Researcher: What stands out on this target, a Rieske domain-containing protein from a Chloroflexota bacterium, is a loop histidine, of the kind that helps hold the iron-sulfur cluster in Rieske proteins. An antibody Fv is posed over it. Residues are numbered straight along each chain.

Target: MATRVAGRESAWDDRWPATFDQSLDWASGDFVEVAAVEDVEDGTLRAIEVDGQSLVLGNVDGKLYAVSGLCSHLGSKLALGSLHGPTLTCFAHLWTYDIRTGEPVWPPMARVAPGYRLRSHPVRIEGGKIWVSRRPGRRGLN

Starting Fv, heavy and light chains: VH: EVQLQQPGPVLVKPGPSVKISCKASGFTLDNSVVHWVKQSHGKSLEWIGLVDTYLDMAYYNQQFKGKATLTVDTSSSTAYMDLNSLTSEDSAVYYCTRSGDYEKFEYVWGTGTTVTVSS VL: QIVLTQSPALMAASPGEKVTITCSVSSSDKYVLIHWYQQKSETSPKPWIYGANKLQSGVPVRFSGSGSGTSYSLTISSMEAEDAATYYCQQVGHDPWTFGGGTKLEIK

Predicted starting complex, target first:
């Protein structure tokens, strides 16, 4: 997302590292094939691993999202949880996230602290295959 | 073998407070989330709030803020709910419940405590 | 707040009958996670179905859960006397967590 919020021009740029790399280059091998599109049905979750990182892939109305595979509360496997629309719920203590962004939805205290957001990895579909970035994207850009 | 033990029925007068215990046996309340639920006679269940002992915080349903205070003493593996300013509307069965093991879905419910606030 | 409306509030079934209990969610633009509880007289609620359609350990396979969006159900494929109880749905994920009004299921 290149468009700045009106009247808040510096907010996005100031929160990124000085060496932020906006080029997630297909040609550079930044993406890893993880599954065929038909293998991840709407409303389902799939555990995946990319470069030793535990991730969970979810299908929300035909669009695929990938976030950290371990709950930010106590490390439960999120692929064993539930997905209802974009809402990803951990089975253990019912911590809840928006899978599209990794943002905590519940409990409210998790929303105000920065350490509980799940990392979100860009996802691309090409040739009937699902490709997931080795690196997390910018907040909200999946 | 795992249990959440609550006291039996209590009869109290309007005005003061009551403190209800919820003692874990067969497990500890370290790194746990303990919820409290109210069941009024002839009515459904109402969620009161929770204590998260990993984060060391309590969180309340807005309807119960100021009415209930939730704590956990992890050294005794006992959760507590303190109800203040008692009225007849506080008469109910109160349950504690511990949510989940991080590896499988598992809820343990307390035995329930009937609170009767007499006129 | 999310209001859960259960229907019917009271019903009876003979052994062997199919039973369906419904839970309607008051808002279509909210995504909820639905749990079901069984409560028998003078006992604590027992977790029964979680995540709308997953059976708690020890729950007989004649029970199933289904639904999405604003409409959820608990189904007993063949009623047995031991299934007589009050069933509650619960939504989680939206503050405050709320319960349905219950469905009392009796055996004929």
């Amino acid at each position: 997302m290149a468009t700045r919020v009106a009247g808040r021009e510096s907010a996005w740029d100031d929160r990124w590292p000085a060496t932020f790399d906006q080029s997630l280059d297909w040609a550079s091998g930044d993406f890893v094939e993880v599954a065929a599109v038909e293998d991840v049905e709407d409303g389902t979750l799939r555990a995946i691993e990319v470069d030793g990182q535990s991730l969970v892939l979810g299908n929300v109305d035909g669009k695929l999202y990938a976030v950290s595979g371990l709950c930010s509360h106590l490390g439960s496997k999120l692929a064993l949880g539930s997905l209802h629309g974009p809402t990803l719920t951990c089975f253990a203590h019912l911590w809840t996230y928006d899978i599209r962004t990794g943002e905590p939805v519940w409990p409210p205290m998790a929303r105000v602290a920065p350490g509980y957001r799940l990392r979100s990895h860009p996802v691309r579909i090409e040739g009937g295959k699902i490709w997931v970035s080795r690196r997390p994207g910018r907040r909200g850009l999946n | 073998e795992v249990q959440l033990q609550q006291p039996g029925p209590v009869l109290v007068k309007p005005g003061p407070s009551v403190k209800i215990s919820c003692k874990a046996s067969g497990f500890t309340l370290d790194n746990s989330v303990v919820h409290w639920v109210k069941q009024s006679h002839g009515k459904s269940l109402e969620w009161i709030g929770l204590v998260d002992t990993y984060l060391d915080m309590a969180y309340y349903n807005q309807q119960f803020k100021g009415k209930a205070t939730l704590t956990v003493d992890t050294s005794s593996s006992t959760a507590y709910m303190d109800l203040n300013s008692l009225t007849s509307e506080d008469s109910a069965v109160y349950y504690c419940t511990r949510s989940g093991d991080y590896e499988k879905f598992e809820y343990v419910w307390g035995t329930g405590t009937t609170v009767t606030v007499s006129s | 707040q999310i209001v859960l409306t259960q229907s019917p509030a009271l019903m009876a079934a003979s052994p062997g009958e199919k039973v369906t209990i419904t839970c309607s969610v008051s808002s279509s633009d909210k995504y909820v996670l639905i749990h079901w509880y069984q409560q028998k007289s003078e006992t604590s609620p027992k977790p029964w179905i979680y995540g709308a359609n997953k059976l708690q350990s020890g729950v007989p396979v004649r029970f199933s859960g289904s639904g999405s969006g604003t409409s959820y159900s608990l189904t007993i494929s063949s009623m047995e006397a031991e299934d007589a109880a009050t069933y509650y749905c619960q939504q989680v994920g939206h503050d405050p967590w709320t319960f349905g009004g219950g469905t009392k299921l009796e055996i004929k």

The histidine is target His73. What meets it, and how far can the answers be trusted?

Modeller: Heavy-chain Asp52 hydrogen-bonds to it and heavy-chain Tyr54 packs against it. Around it lie target Trp95, Trp106, Met109 and Pro108, mostly facing the heavy chain, and His84, Gly85 and Pro86, facing the light chain. The structures are computed, and so is every change in binding given here; none of it is measured.

Researcher: Take heavy-chain Met57→Glu + heavy-chain Ser99→Asp. Met57, in CDR-H2, packs on target Met109; Ser99, in CDR-H3, only grazes Ala92 and His93.

Modeller: This variant is expected to hurt badly, and the starting Fv remains the working design. The model finds no reliable placement for it, so there are no new contacts to read. A likely factor is the acidic charge brought near apolar Met109, but the pair doesn't show which substitution matters more.

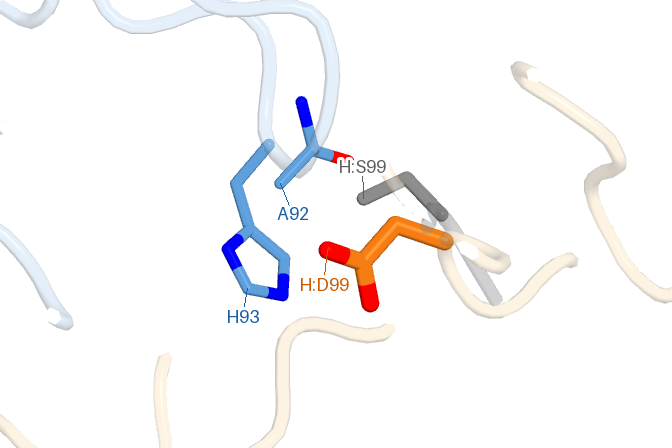
Heavy-chain Ser99→Asp laid onto the earlier pose, near target Ala92 and His93; old side chain gray, new one orange, target residues blue. Only one of the repeated predictions is pictured each time, with dashes for its possible hydrogen bonds; some don't hold up in repeat predictions, and the text doesn't count them.

Researcher: Next, heavy-chain Phe105→Ile + light-chain Leu33→Asp. Phe105, in CDR-H3, packs on target Phe91, and Leu33, in CDR-L1, lies against His84 and Thr89.

Modeller: It is a better predicted binder, so both substitutions enter the working design. Ile105 still packs on Phe91. Asp33 keeps its neighbours and adds hydrogen bonds to Ser82, His84 and Thr89. Heavy-chain Tyr107 also gains a hydrogen bond to the backbone of Phe91, and light-chain His35 now packs on Leu94, while heavy-chain Tyr102 leaves Ser76. An acid probably suits that polar patch better than leucine, though the two changes arrive together.

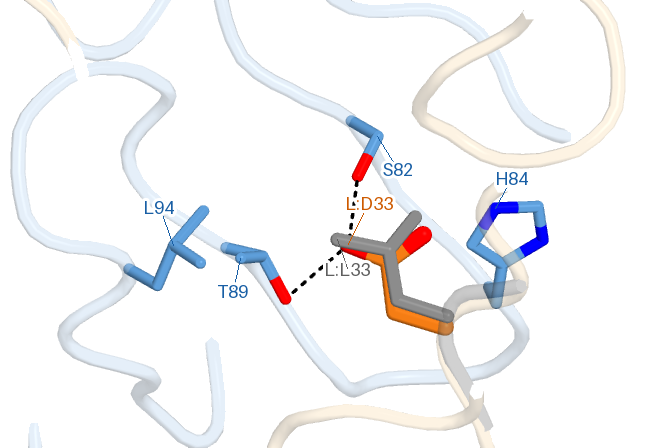
Light-chain Leu33→Asp, with target Ser82, His84, Thr89 and Leu94.

Researcher: What about heavy-chain Asp52→Met + light-chain Tyr31→Asp? That replaces the partner of His73, along with a CDR-L1 tyrosine that packs on Gly85 and Pro86.

Modeller: A much poorer predicted binder; the working design stands. No dependable pose emerges. Methionine's side chain can't replace the carboxylate's hydrogen bond to His73, and aspartate lacks tyrosine's aromatic ring, so either loss could contribute.

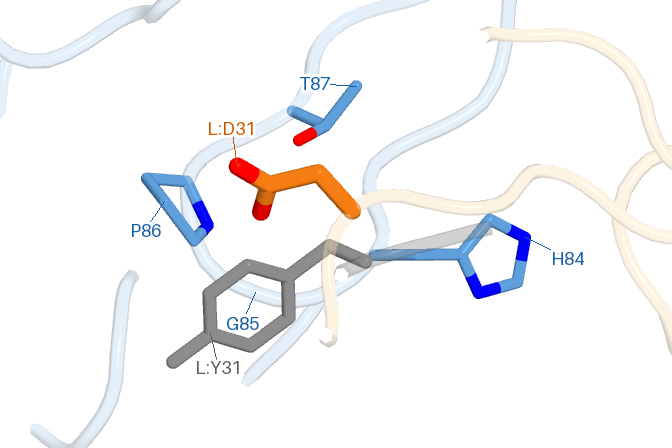
Light-chain Tyr31→Asp laid onto the earlier pose, near target His84, Gly85, Pro86 and Thr87.

Researcher: Now a single substitution, heavy-chain Tyr107→His in CDR-H3. The tyrosine packs on Phe91 and hydrogen-bonds to its backbone.

Modeller: Predicted binding is about level, and Tyr107 stays. His107 makes only slight contact with Phe91, while light-chain Val92 packs on Leu94. That gain may offset the loss.

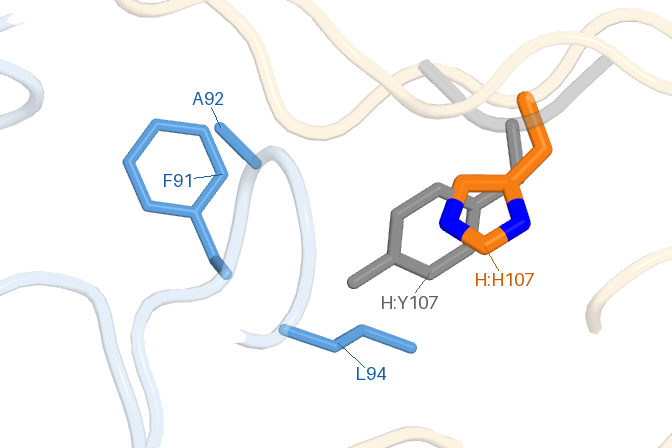
Heavy-chain Tyr107→His, with target Phe91, Ala92 and Leu94.

Researcher: And heavy-chain Leu50→Met + light-chain Tyr31→Arg? Leu50, in CDR-H2, packs on Trp106; Tyr31 still sits on Gly85 and Pro86.

Modeller: This one is expected to hurt severely, so neither is kept. Met50 holds Trp106 and reaches Met109, and heavy-chain Trp47 joins at Trp106. Arg31, however, has just a light touch on His84 and Thr87. Losing the aromatic packing at Gly85 and Pro86 is the likelier cost, though the pair leaves that unproven.

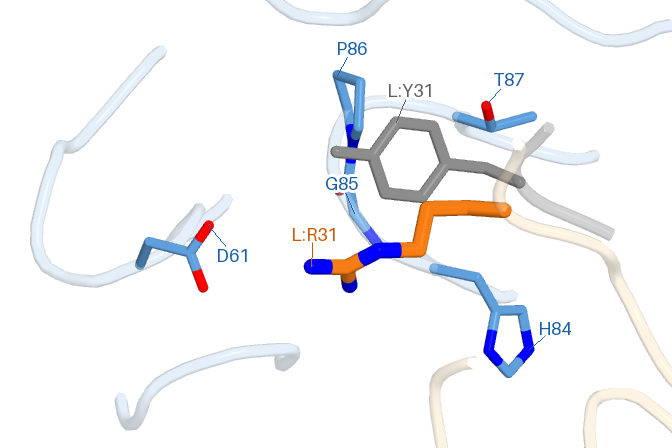
Light-chain Tyr31→Arg, with target Asp61, His84, Gly85, Pro86 and Thr87.

Researcher: Heavy-chain Gly100→Ser, then. This CDR-H3 glycine shares a backbone-to-backbone hydrogen bond with Ala92.

Modeller: No real change is predicted, and glycine remains. Ser100 is merely close to Ala92 and His93, without the hydrogen bond, and light-chain Val92 again packs on Leu94. The lost bond seems to matter little, or to be compensated.

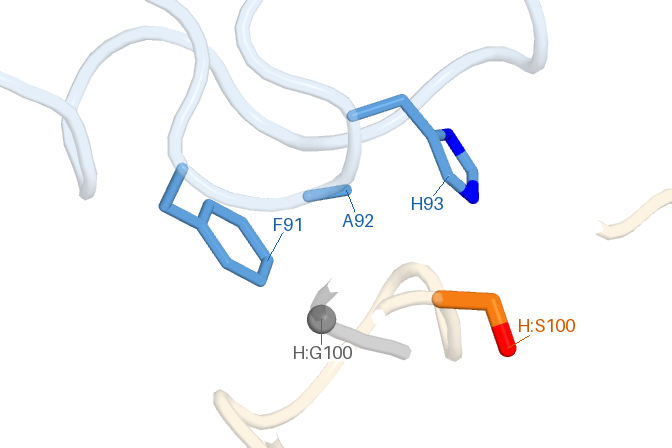
Heavy-chain Gly100→Ser, with target Phe91, Ala92 and His93.

Researcher: Two residues along is heavy-chain Tyr102→Thr. The tyrosine's backbone hydrogen-bonds to Ser76.

Modeller: The variant is expected to help, and Thr102 joins the working design. Its backbone makes the same hydrogen bond to Ser76. The credit belongs to this lone substitution, but the contacts don't explain it.

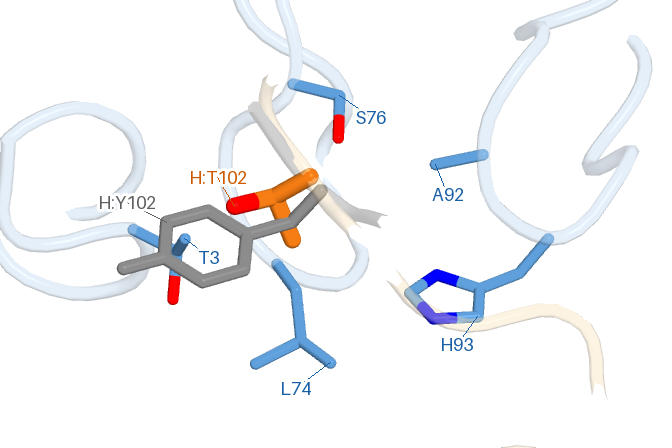
Heavy-chain Tyr102→Thr, with target Thr3, Leu74, Ser76, Ala92 and His93.

Researcher: Consider more bulk: heavy-chain Tyr59→Trp + light-chain Gly93→Phe. Tyr59, in CDR-H2, packs on Pro108, and Gly93, in CDR-L3, skims Thr96, Val105 and Trp106.

Modeller: It is a poorer predicted binder, and the working design is unchanged. Trp59 moves to Pro107 and Met109, and Phe93 packs on Thr87. Both new side chains find partners, so contacts alone don't explain the drop; crowding from either is possible.

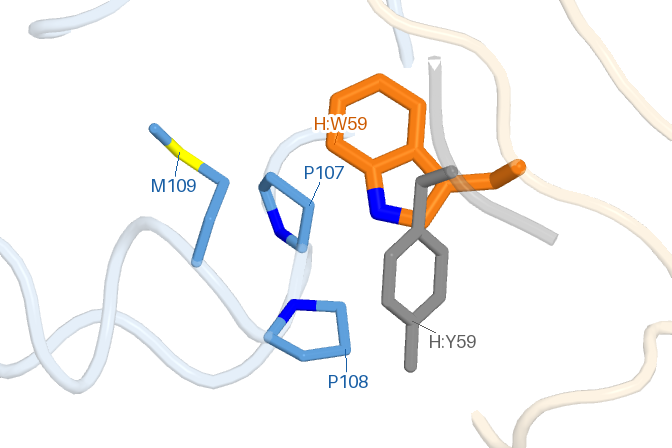
Heavy-chain Tyr59→Trp, with target Pro107, Pro108 and Met109.

Researcher: Would light-chain Gly51→Phe + light-chain Gly93→Ser behave differently? Gly51, in CDR-L2, hydrogen-bonds to His84 through its backbone, and Gly93 has the same faint contacts as before.

Modeller: Binding is predicted to hold roughly steady, so the glycines stay. Phe51 packs on Gly81, Ser82 and Phe91, whereas Ser93 has no lasting contact. Asp33 loses its packing on His84 and Thr89, which may cancel what Phe51 gains.

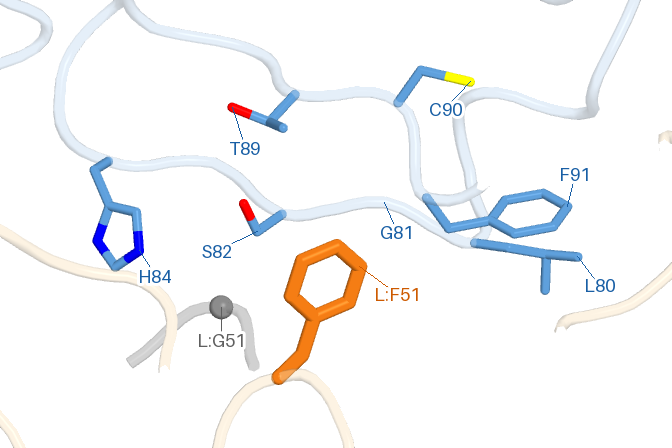
Light-chain Gly51→Phe, with target Leu80, Gly81, Ser82, His84, Thr89, Cys90 and Phe91.

Researcher: Next is heavy-chain Leu55→Ile + heavy-chain Tyr107→Gly. Leu55, in CDR-H2, packs on His73 and Trp95; Tyr107 hydrogen-bonds to the backbone of Phe91.

Modeller: A large loss is predicted, and both old residues stay. The model can't place this variant with confidence. Glycine removes the whole side chain at 107, a plausible cost, but the isoleucine could also contribute.

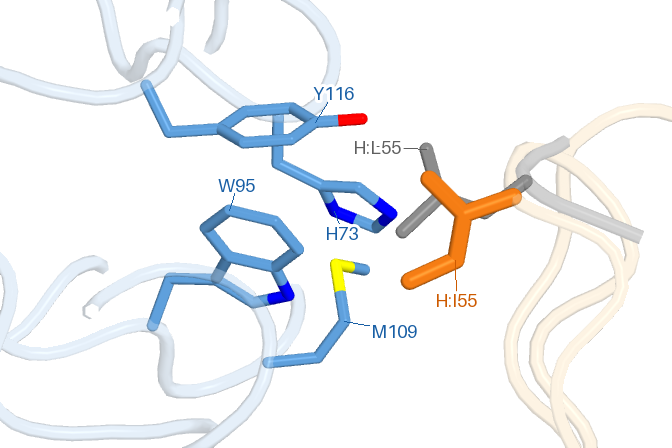
Heavy-chain Leu55→Ile, with target His73, Trp95, Met109 and Tyr116.

Researcher: Then heavy-chain Tyr54→His + light-chain His94→Tyr. Tyr54, in CDR-H2, packs on His73 and Leu74, while His94, in CDR-L3, just brushes Trp106.

Modeller: This is a better predicted binder, and both substitutions are carried forward. His54 keeps Leu74 but gives up His73. Tyr94 packs on Val105, and heavy-chain Leu55 now reaches Met109. Tyrosine's larger aromatic surface beside Val105 may help; the two changes aren't tested apart.

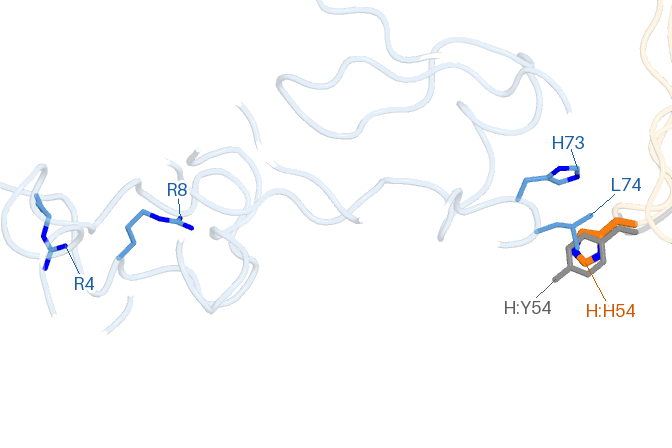
Heavy-chain Tyr54→His, with target Arg4, Arg8, His73 and Leu74.

Researcher: Does light-chain Asp33→Glu + light-chain Asp95→Gly keep the acid's role? Asp33 bonds to Ser82, His84 and Thr89, and Asp95, in CDR-L3, packs on Pro108.

Modeller: It is expected to hurt, so both aspartates remain. Glu33 still packs on His84 and Thr89 but hydrogen-bonds only to Ser82. Gly95 offers a backbone hydrogen bond to Trp106, and heavy-chain Thr102 touches Leu74. The longer acid may fit less well, though losing Asp95 could matter too.

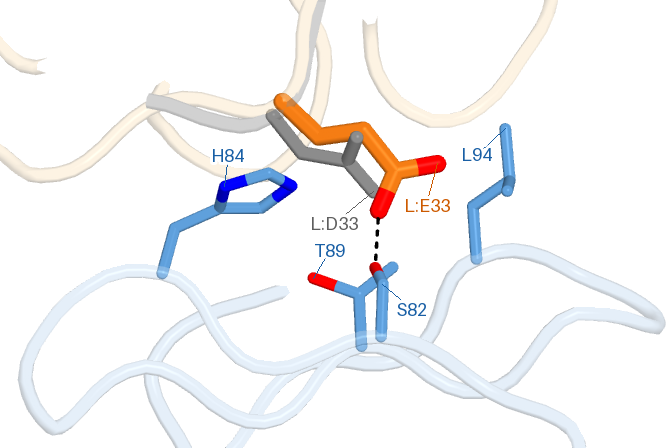
Light-chain Asp33→Glu, with target Ser82, His84, Thr89 and Leu94.

Researcher: Back to an earlier pair of positions, with heavy-chain Met57→Trp + heavy-chain Ser99→Val. Met57 packs on Met109, and Ser99 barely meets Ala92 and His93.

Modeller: Predicted binding falls, and neither is adopted. Trp57 covers Pro107 and Met109, Val99 packs on His93, and Tyr107 hydrogen-bonds to the backbone of Ala92. Yet Thr102 loses its bond to Ser76, His35 leaves Leu94 and Tyr94 leaves Val105. The added bulk may disturb these neighbours.

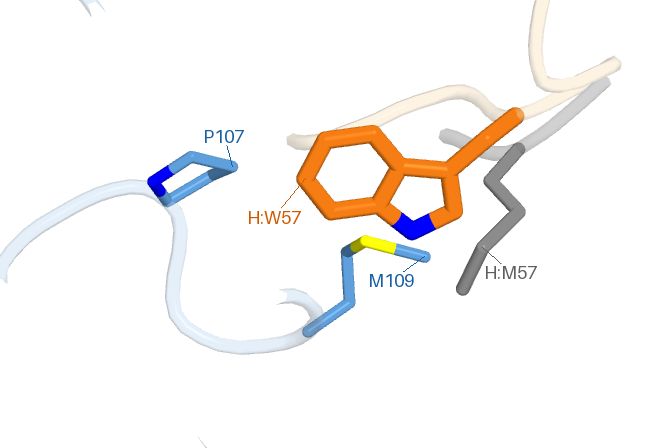
Heavy-chain Met57→Trp, with target Pro107 and Met109.

Researcher: And heavy-chain Val33→Leu + light-chain Asp33→Leu? Heavy-chain Val33, in CDR-H1, packs on His93; light-chain Asp33 has its three hydrogen bonds.

Modeller: The variant is a far poorer predicted binder, and the working design holds. Heavy-chain Leu33 packs on His93 and Trp106, and light-chain Leu33 on Ser82 and Thr89. Leu55 gains His73, and Gly100 bonds to the backbone of Ala92. Against that, Thr102 loses Ser76, His35 loses Leu94 and Asp95 loses Pro108. Leucine's side chain can't hydrogen-bond, a probable part of the cost.

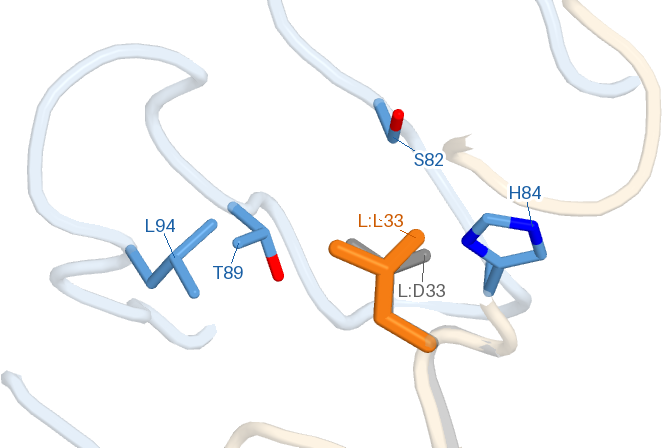
Light-chain Asp33→Leu, with target Ser82, His84, Thr89 and Leu94.

Researcher: Try light-chain Tyr31→Trp alone. The tyrosine now packs on His84, Gly85 and Pro86.

Modeller: The prediction barely moves, and tyrosine stays. Trp31 packs on the same three residues and adds a backbone hydrogen bond to Thr87. Either aromatic ring appears to suit this surface.

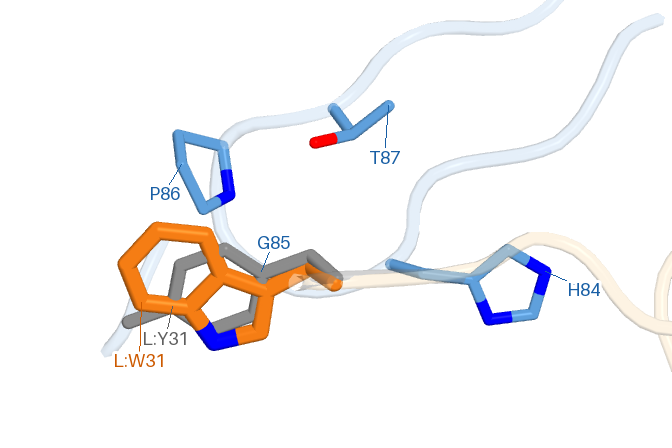
Light-chain Tyr31→Trp, with target His84, Gly85, Pro86 and Thr87.

Researcher: How about heavy-chain Asp52→Arg + heavy-chain Leu55→Glu? Asp52 hydrogen-bonds to His73, and Leu55 packs on Trp95 and Met109.

Modeller: It is expected to hurt greatly, leaving the working design as it is. Again no trustworthy pose appears. The first substitution reverses a charge beside His73 and the second places one among apolar side chains; both look unfavorable, but their shares are unknown.

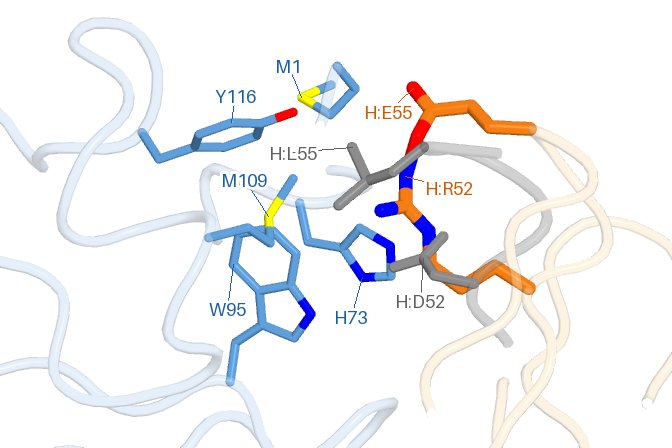
Heavy-chain Asp52→Arg and Leu55→Glu, with target Met1, His73, Trp95, Met109 and Tyr116.

Researcher: Light-chain Gly51→Gln + light-chain Ala52→His enlarges two CDR-L2 residues. Gly51 lies near Ser82 and His84, and Ala52 near His84, both with little contact.

Modeller: This is a poorer predicted binder, and neither is kept. Gln51 hydrogen-bonds to the backbone of Leu80 and packs on Gly81 and Ser82; His52 packs on His84. But Asp33 loses Thr89 altogether, and Leu55 trades Met109 for Tyr116. The larger side chains may displace better-placed neighbours.

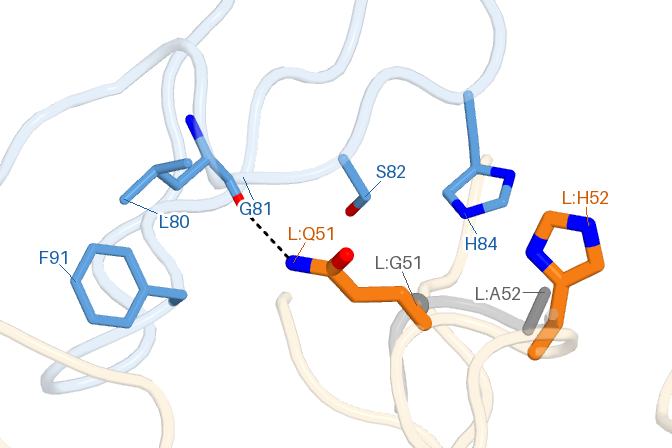
Light-chain Gly51→Gln and Ala52→His, with target Leu80, Gly81, Ser82, His84 and Phe91.

Researcher: Which design is best overall, and what does it teach?

Modeller: The best is the working design with heavy-chain Tyr54→His, Tyr102→Thr and Phe105→Ile, and light-chain Leu33→Asp and His94→Tyr. It is predicted to bind far better than the start, with a confidently modelled interface.

Final Fv, heavy and light chains: VH: EVQLQQPGPVLVKPGPSVKISCKASGFTLDNSVVHWVKQSHGKSLEWIGLVDTHLDMAYYNQQFKGKATLTVDTSSSTAYMDLNSLTSEDSAVYYCTRSGDTEKIEYVWGTGTTVTVSS VL: QIVLTQSPALMAASPGEKVTITCSVSSSDKYVDIHWYQQKSETSPKPWIYGANKLQSGVPVRFSGSGSGTSYSLTISSMEAEDAATYYCQQVGYDPWTFGGGTKLEIK

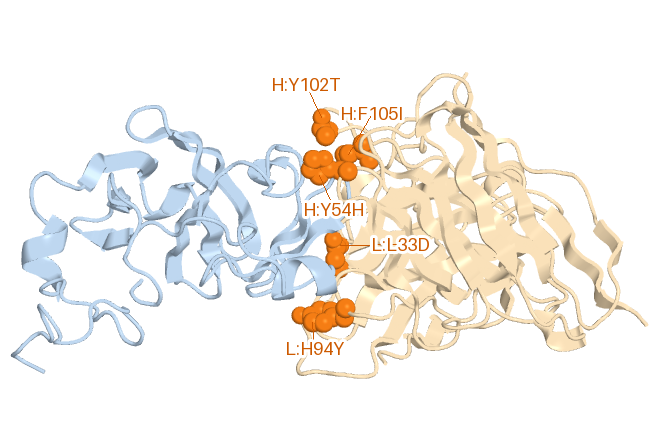
The whole final complex, target pale blue and binder pale orange, with side chains that differ from the start as orange spheres.

Researcher: So what does this target want from a binder?

Modeller: On the light chain, the predictions favor an aromatic residue at 31, over His84, Gly85 and Pro86; tyrosine and tryptophan do equally well, while aspartate and arginine appear only in failing pairs. At light-chain 33 they favor a short acid facing Ser82, His84 and Thr89, with glutamate and leucine both faring worse in company.

On the heavy chain, they favor keeping Asp52 for His73, and apolar side chains at 55 and 57 for Trp95 and Met109. Charge there is best avoided, and extra bulk at 57 doesn't help. Threonine beats tyrosine at 102 for reasons the contacts don't show, while 100 and 107 tolerate the single changes tried. Filling light-chain Gly51 brings new contacts but no predicted gain, so a new contact is worth little if it costs Asp33 its own. Most of these lessons rest on paired substitutions, so they remain leads to test one at a time.